Target, an acetyl-coenzyme A synthetase N-terminal domain-containing protein: MASAKIEKGSEEWQVFMDYWQFIQKYYSPDNADSWWDEVVKSGESLINKYKGMEIEERARQLVLSHFAWLEITYRKEKSKK

Starting antibody Fv: VH: QVQLVQSGAEVKKPGASVKVSCKASGYYIEVHPMNWMRQAPGQGLEWMGWIRALLSETKYADKFQGRVTFTLDTSISTAYMELSRLRSDDTAVYYCARDSFGHPVIEYWGQGTLVTVSS VL: DVVMTQSPLSLPVTLGQPASISCRSSQSLVDSDGDTWLHWYLQKPGQSPQLLIYKASNRFSGVPDRFSGSGSGTDFTLKISRVEAEDVGVYYCMQTFQFPYTFGQGTKLEIK

Predicted structure:
């Protein structure tokens, strides 16, 4: 199977650019309830941007992966206290 | 717009099993932990445990360990609670309820499912 | 297990008057960040419970501002500044500080 680049301007390219901005904005867990509400709202909005498109599932998997990472990181911070 | 819709009432004999469904809408069921509670007639609320797909975790209250199983089918946004070896004191209204993300605050509840266990 | 004890268990109130419900936990519900894991629910007749107050004092979205919560450590209070007919039901406190999560016995609020 030949290796393929993600072409600039493609749907896949756009998902990765959106995802990069999403993880930069929500990088470090915060104890504030409003921060967690914003994370979920932003992640769902990212997925919804691609609703009905072939790439929707990839956007969903990326967003869920970052949610899991934030929760794991937050648990580690809580347990050190 | 978050909505949890549970399956209908059931009547069971002692020794049988029951499986209650909880269909979620308005959010992605993988994101928030799903809790299960029950309430015997005229009694208070009792927490049975939770399931969270995001981290592939389940937690059962000790009282129910070995008799209860929580599952999710994310393709149809549905959570399930199965309780086996039913006794008459398992007669209760069973609730699914969604947790918040990040913090254990139970925010939204299903309408409840009455399970009656009688001979 | 954390035992949650409510008082009173029955609370008849005159319409338009204030009401107050107490909840005590068998141990502190305050974590190392200072958050208090005590929540209040209302179960109206024939309905499922609904969240009123989370983390002792925060009103959940859509809950009228006549509901307020206070307290810390082991002693908590839910207040209704002016009871309305739709406030009738059973009020529960709940802790999510540690497993298993546990509820108080409930306080039945009735209009007298």

The site is mostly helical. The heavy chain covers a hydrophobic patch around target W36, L64 and F67, bordered by charged residues including D33, R60, E71 and R75. Light-chain aspartates meet target K78 and K81. Numbering is sequential along each chain, and antibody residues are marked heavy or light. All structures here are computed, so every effect on binding is a prediction and not a measurement.

What does light D31E do in CDR-L1?

Result: It draws level with the start in the prediction, so the start remains the incumbent, the best design so far. Either acid forms a salt bridge with target K78, and the extra reach seems to add little.

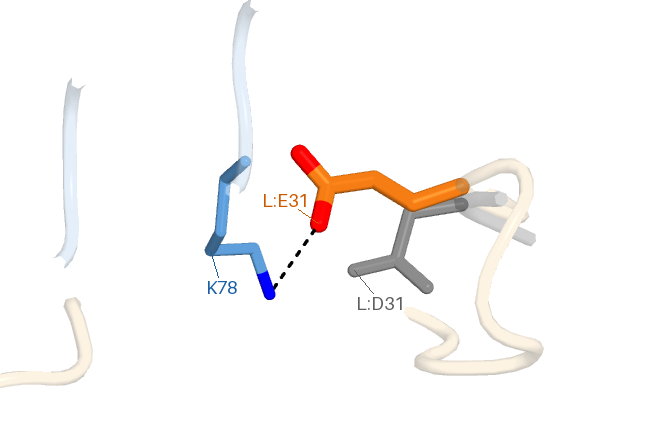
Light D31E beside target K78, with the old side chain gray, the new one orange and target residues blue. These views use one predicted model apiece and draw its polar contacts as dashes; the text follows the consensus of the predictions, so the two can differ.

How does heavy G102A fare in CDR-H3?

Result: It comes out ahead in the prediction and is carried forward. Glycine only grazes target W36 and Y74, whereas alanine rests against both. Its methyl group probably fills a small gap beside the rings.

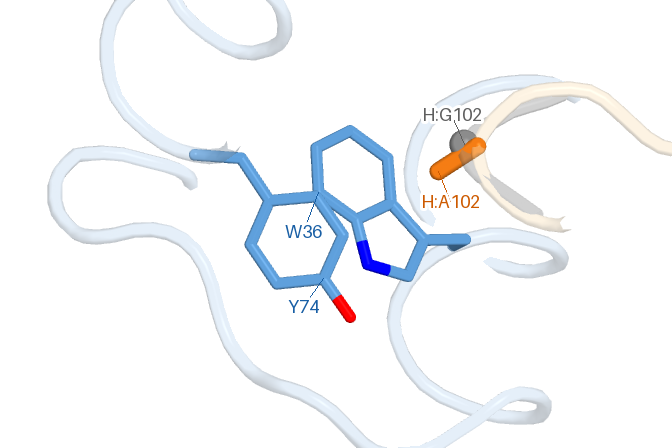
Heavy G102A with target W36 and Y74.

What follows from heavy R52Q in CDR-H2?

Result: The prediction puts it ahead, making it the incumbent. Arginine pairs with target E71 but lies near the positive target R75. Glutamine hydrogen-bonds to E71, which heavy F101 now also touches. Relief from repulsion plausibly outweighs the lost salt bridge.

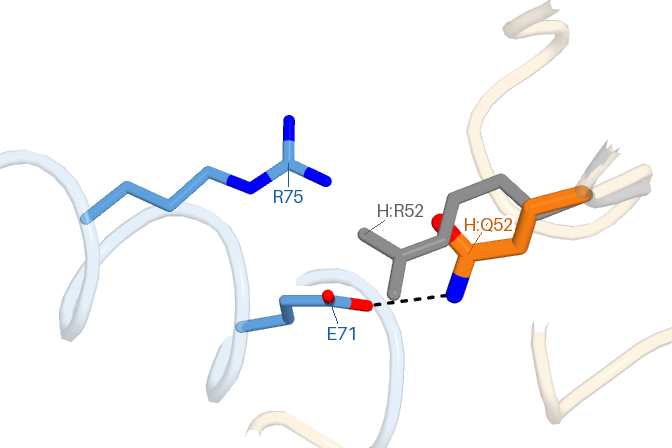
Heavy R52Q with target E71 and R75.

What about heavy A102P?

Result: This step is a predicted tie, and alanine stays. Proline keeps the contacts with target W36 and Y74 and adds E71, but heavy H103 stops leaning on target D33. The gain and loss may cancel.

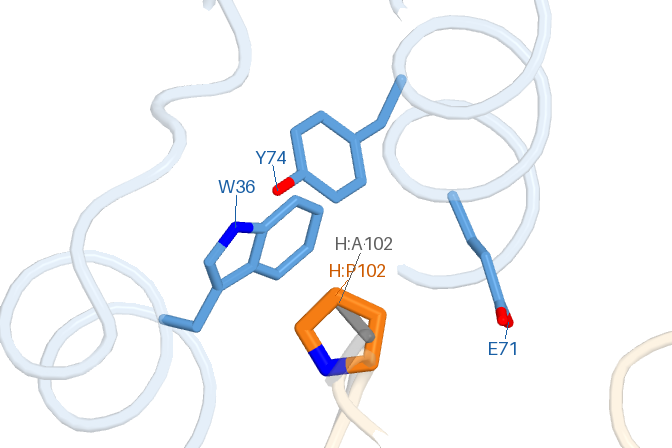
Heavy A102P with target W36, E71 and Y74.

Where does heavy Y28R, in CDR-H1, place?

Result: It comes out behind in the prediction and is dropped. Tyrosine lies against target E44, I47 and R60, while arginine retains only I47. A flexible, charged chain seems to cover this surface less well than a ring.

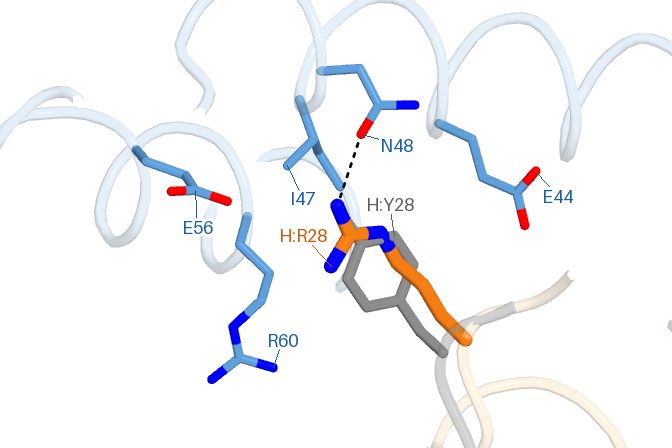
Heavy Y28R with target E44, I47, N48 and R60.

What happens with heavy S100A + V105I in CDR-H3?

Result: The pair moves ahead in the prediction, and both substitutions are kept. Heavy position 100 has no lasting target contact before or after, and the new isoleucine only brushes target D33. The contacts do not explain the gain, and neither substitution can be credited alone.

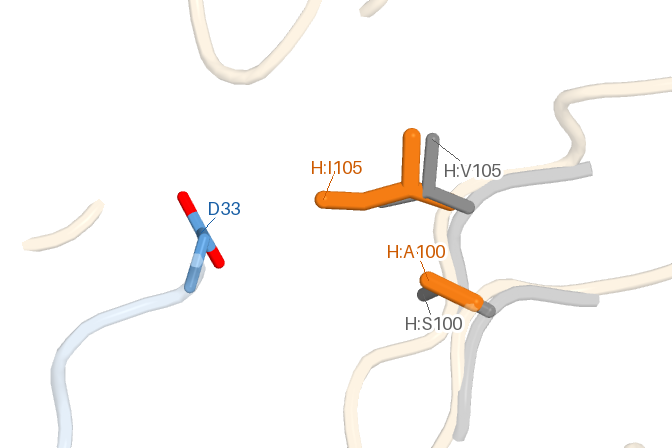
Heavy S100A + V105I with target D33.

How does heavy H103R compare?

Result: It finishes even in the prediction, so histidine remains. Histidine nestles against target D33 and Y74 and hydrogen-bonds to both. Arginine gives up Y74 for salt bridges with target D33 and D37, a bond to the D33 backbone and contact with W36, apparently a fair exchange.

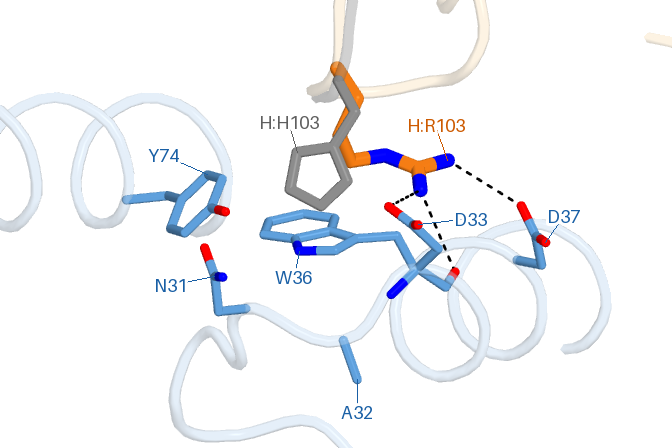
Heavy H103R with target D33, W36, D37 and Y74.

What comes of heavy I106V, further along CDR-H3?

Result: The prediction is about the same, and the incumbent stands. Neither side chain steadily touches the target. Elsewhere, heavy Q52 gains a hydrogen bond to target R75 and light K55 settles against target D33, without evident benefit.

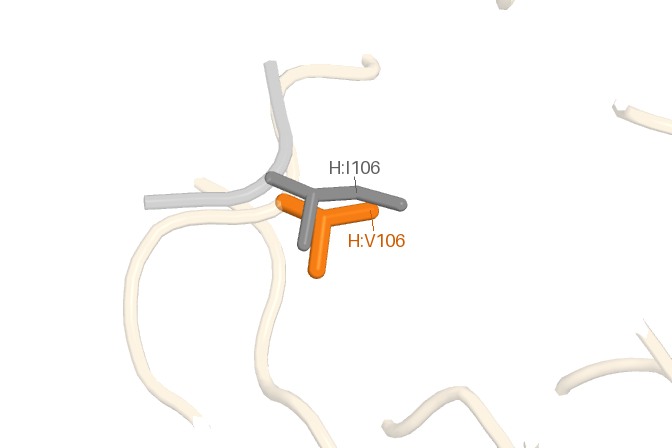
Heavy I106V, with no target residue near enough to draw.

How do heavy E30T + light D31E fare together?

Result: They fall behind in the prediction and are set aside. Heavy E30 forms a salt bridge with target R60, whereas threonine merely skims target L64. Light E31 keeps the bridge to target K78 and makes little difference alone in the earlier step, so the lost R60 pairing is the likelier cause.

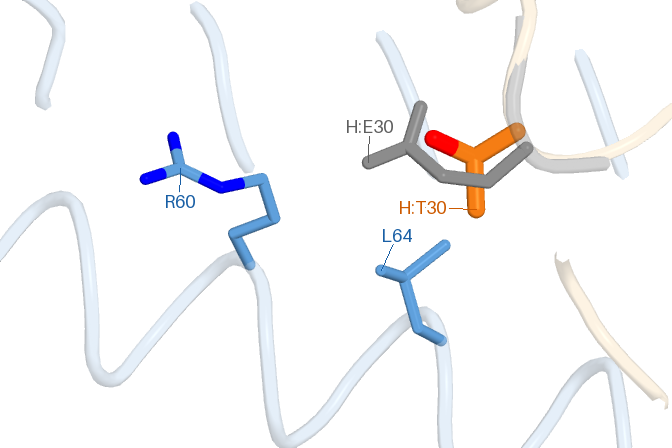
Heavy E30T with target R60 and L64.

What is the effect of heavy V31Y + L54F?

Result: The prediction places this pair far behind the incumbent. At heavy 31, tyrosine extends valine's contact with target F67 to E44, I47 and L64. At heavy 54, phenylalanine keeps target L64 and A68 but trades F67 for E71. Heavy Q52 and F101 both lose their hold on target E71, suggesting that one or both rings crowd their neighbors.

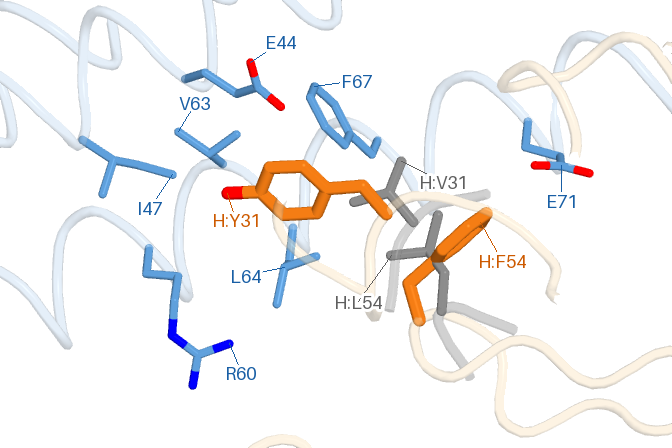
Heavy V31Y + L54F with target E44, I47, L64, F67 and E71.

What does heavy H103L do?

Result: It comes out behind in the prediction and is not kept. Leucine fits against target D33, W36 and Y74 but cannot make histidine's hydrogen bonds, and light D35 loses its bond to target N31. Nonpolar contact alone seems insufficient here.

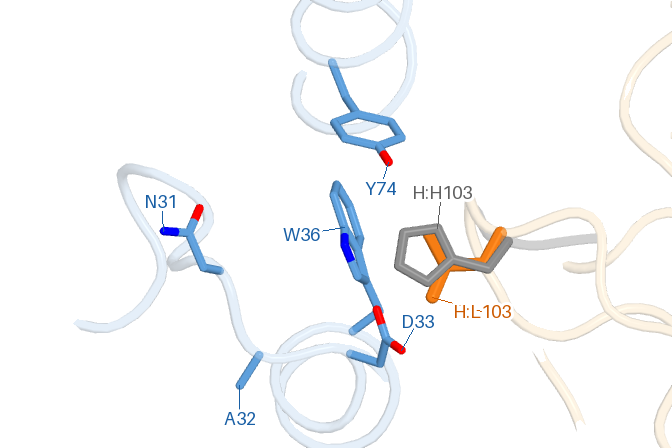
Heavy H103L with target N31, D33, W36 and Y74.

Where do heavy E57P + light D33S land?

Result: They land far behind in the prediction, and neither is retained. Proline removes the salt bridge to target R75. Serine loses the bridges to target K78 and K81, leaving faint contact with N31 and K78. Lost charge pairing probably hurts, though proline may also strain CDR-H2, and this step cannot separate the effects.

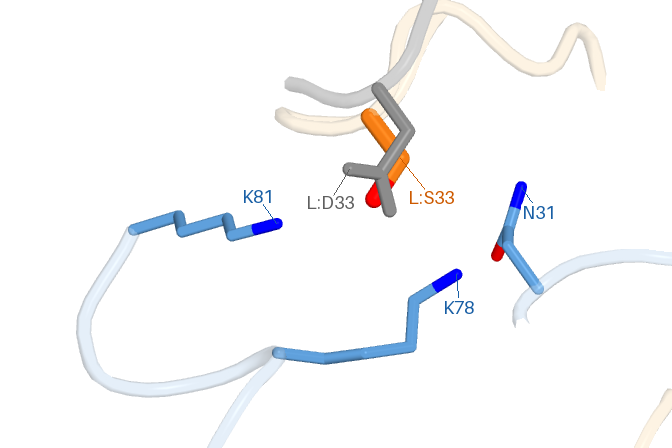
Light D33S with target N31, K78 and K81.

What about heavy A102G + H103R?

Result: The combination trails the incumbent in the prediction. Arginine again exchanges target Y74 for salt bridges with D33 and D37, while glycine hardly reaches the target W36 and Y74 rings that alanine sits against. Since heavy H103R alone ties, the missing methyl group is the likely cost.

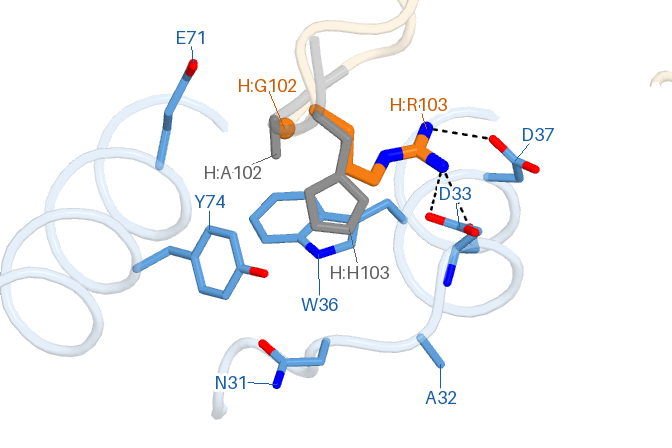
Heavy A102G + H103R with target D33, W36, D37 and Y74.

How does light Y54N perform in CDR-L2?

Result: It runs level in the prediction, and tyrosine stays. Both residues make only glancing contact with target D33, which suggests a peripheral position.

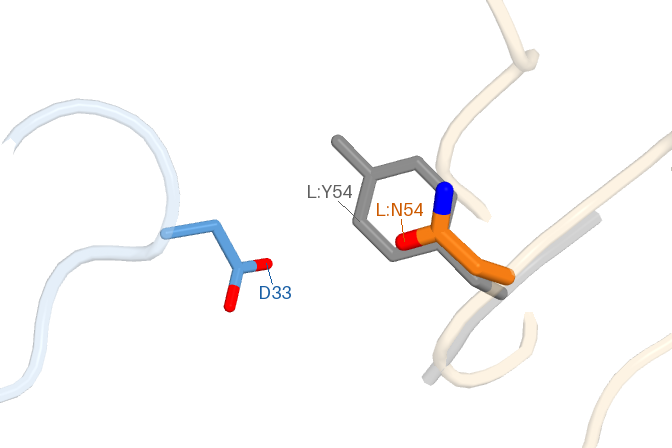
Light Y54N with target D33.

What follows from heavy Y28H + L55W?

Result: The prediction ranks the pair behind, leaving the incumbent in place. Histidine stays against target E44 and I47 but lacks tyrosine's hydrogen bond to N48. Tryptophan keeps leucine's contacts with target A68 and I72 and hydrogen-bonds to E71 and the A68 backbone, while heavy Q52 loses its own bond to E71. Either substitution could be responsible.

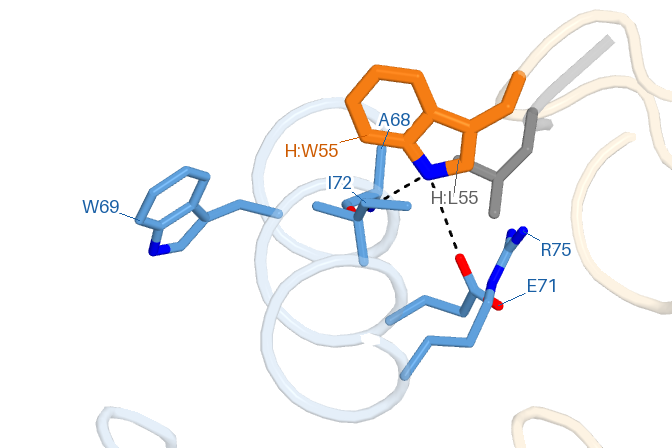
Heavy L55W with target A68, E71 and I72.

What happens with heavy H103P?

Result: It comes out far behind in the prediction and is discarded. Proline touches target W36 but gives up histidine's bonds to D33 and Y74, and light D35 lets go of target N31. Leucine loses the same bonds at less cost, so proline's constrained backbone may add a penalty.

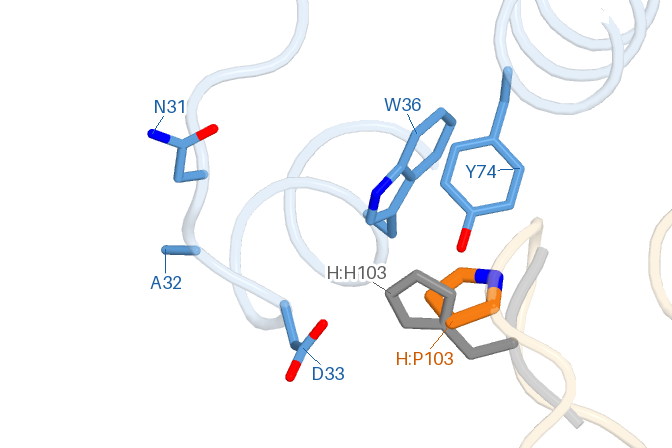
Heavy H103P with target D33, W36 and Y74.

How does heavy V31I compare?

Result: The two designs are about even in the prediction, so valine remains. Isoleucine keeps target F67 and also reaches E44 and L64. There appears to be room for modest growth, but no reward for it.

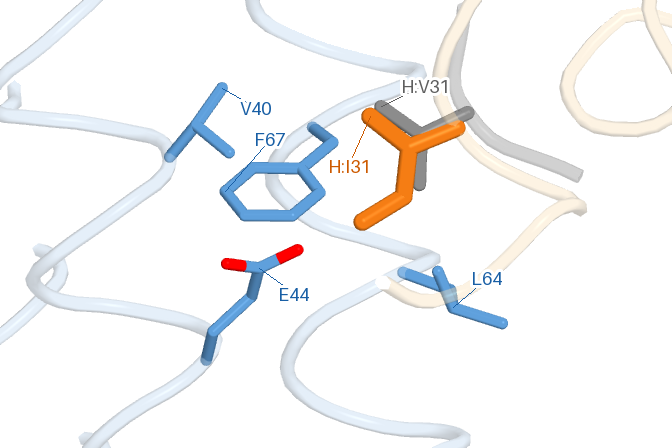
Heavy V31I with target E44, L64 and F67.

What comes of heavy Q52S + H103W?

Result: This pair drops far behind in the prediction and is not adopted. Serine scarcely reaches target E71, to which glutamine bonds, and tryptophan lies against target W36 without histidine's bonds to D33 and Y74. The antibody shifts on the target: heavy D99 replaces heavy E57 as the partner of target R75, and heavy A102 leaves target Y74. Tryptophan's bulk may drive the shift, but its share is not isolated.

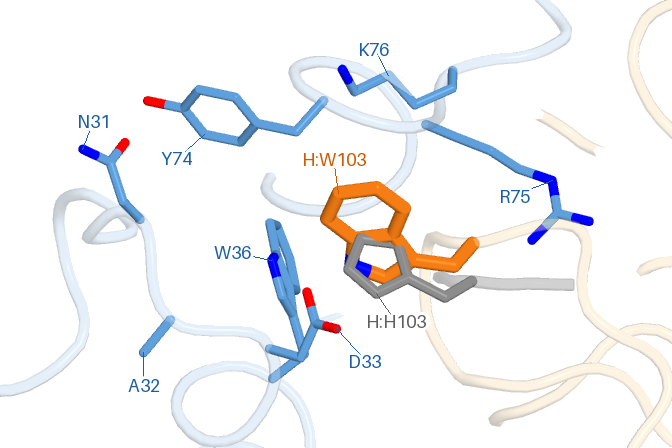
Heavy H103W with target D33, W36, Y74 and R75.

The best design overall carries heavy R52Q + S100A + G102A + V105I and comes out far ahead of the start in the prediction, with a confidently modeled interface.

Its sequence: VH: QVQLVQSGAEVKKPGASVKVSCKASGYYIEVHPMNWMRQAPGQGLEWMGWIQALLSETKYADKFQGRVTFTLDTSISTAYMELSRLRSDDTAVYYCARDAFAHPIIEYWGQGTLVTVSS VL: DVVMTQSPLSLPVTLGQPASISCRSSQSLVDSDGDTWLHWYLQKPGQSPQLLIYKASNRFSGVPDRFSGSGSGTDFTLKISRVEAEDVGVYYCMQTFQFPYTFGQGTKLEIK

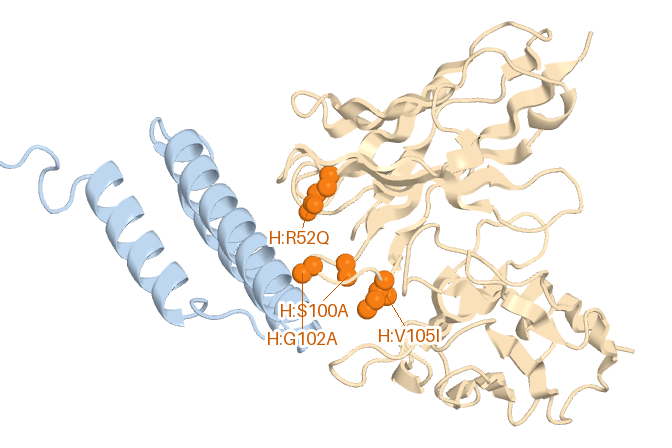
The final complex, with the target pale blue, the antibody pale orange and side chains that differ from the start as orange spheres.

What, then, does this target want from a binder?

The predictions favor a hydrophobic center, with heavy V31, L54, L55 and F101 covering the surface around target F67, and a compact side chain, alanine or proline, at heavy 102 against target W36 and Y74. They favor neutral glutamine at heavy 52, where target E71 and R75 lie close together, and a hydrogen-bonding histidine or arginine at heavy 103, facing target D33. Heavy A100 and I105 help as a pair, for unclear reasons.

Around the rim, they favor tyrosine at heavy 28 and acids opposite the target's basic residues: heavy E30 for R60, heavy E57 for R75, either acid at light 31 for K78, and light D33 for K78 and K81. They argue against arginine at heavy 28 or 52, glycine at heavy 102, and leucine or proline at heavy 103. On the evidence of paired substitutions only, they also discourage removing the rim acids or putting large aromatic rings at heavy 31, 54, 55 or 103.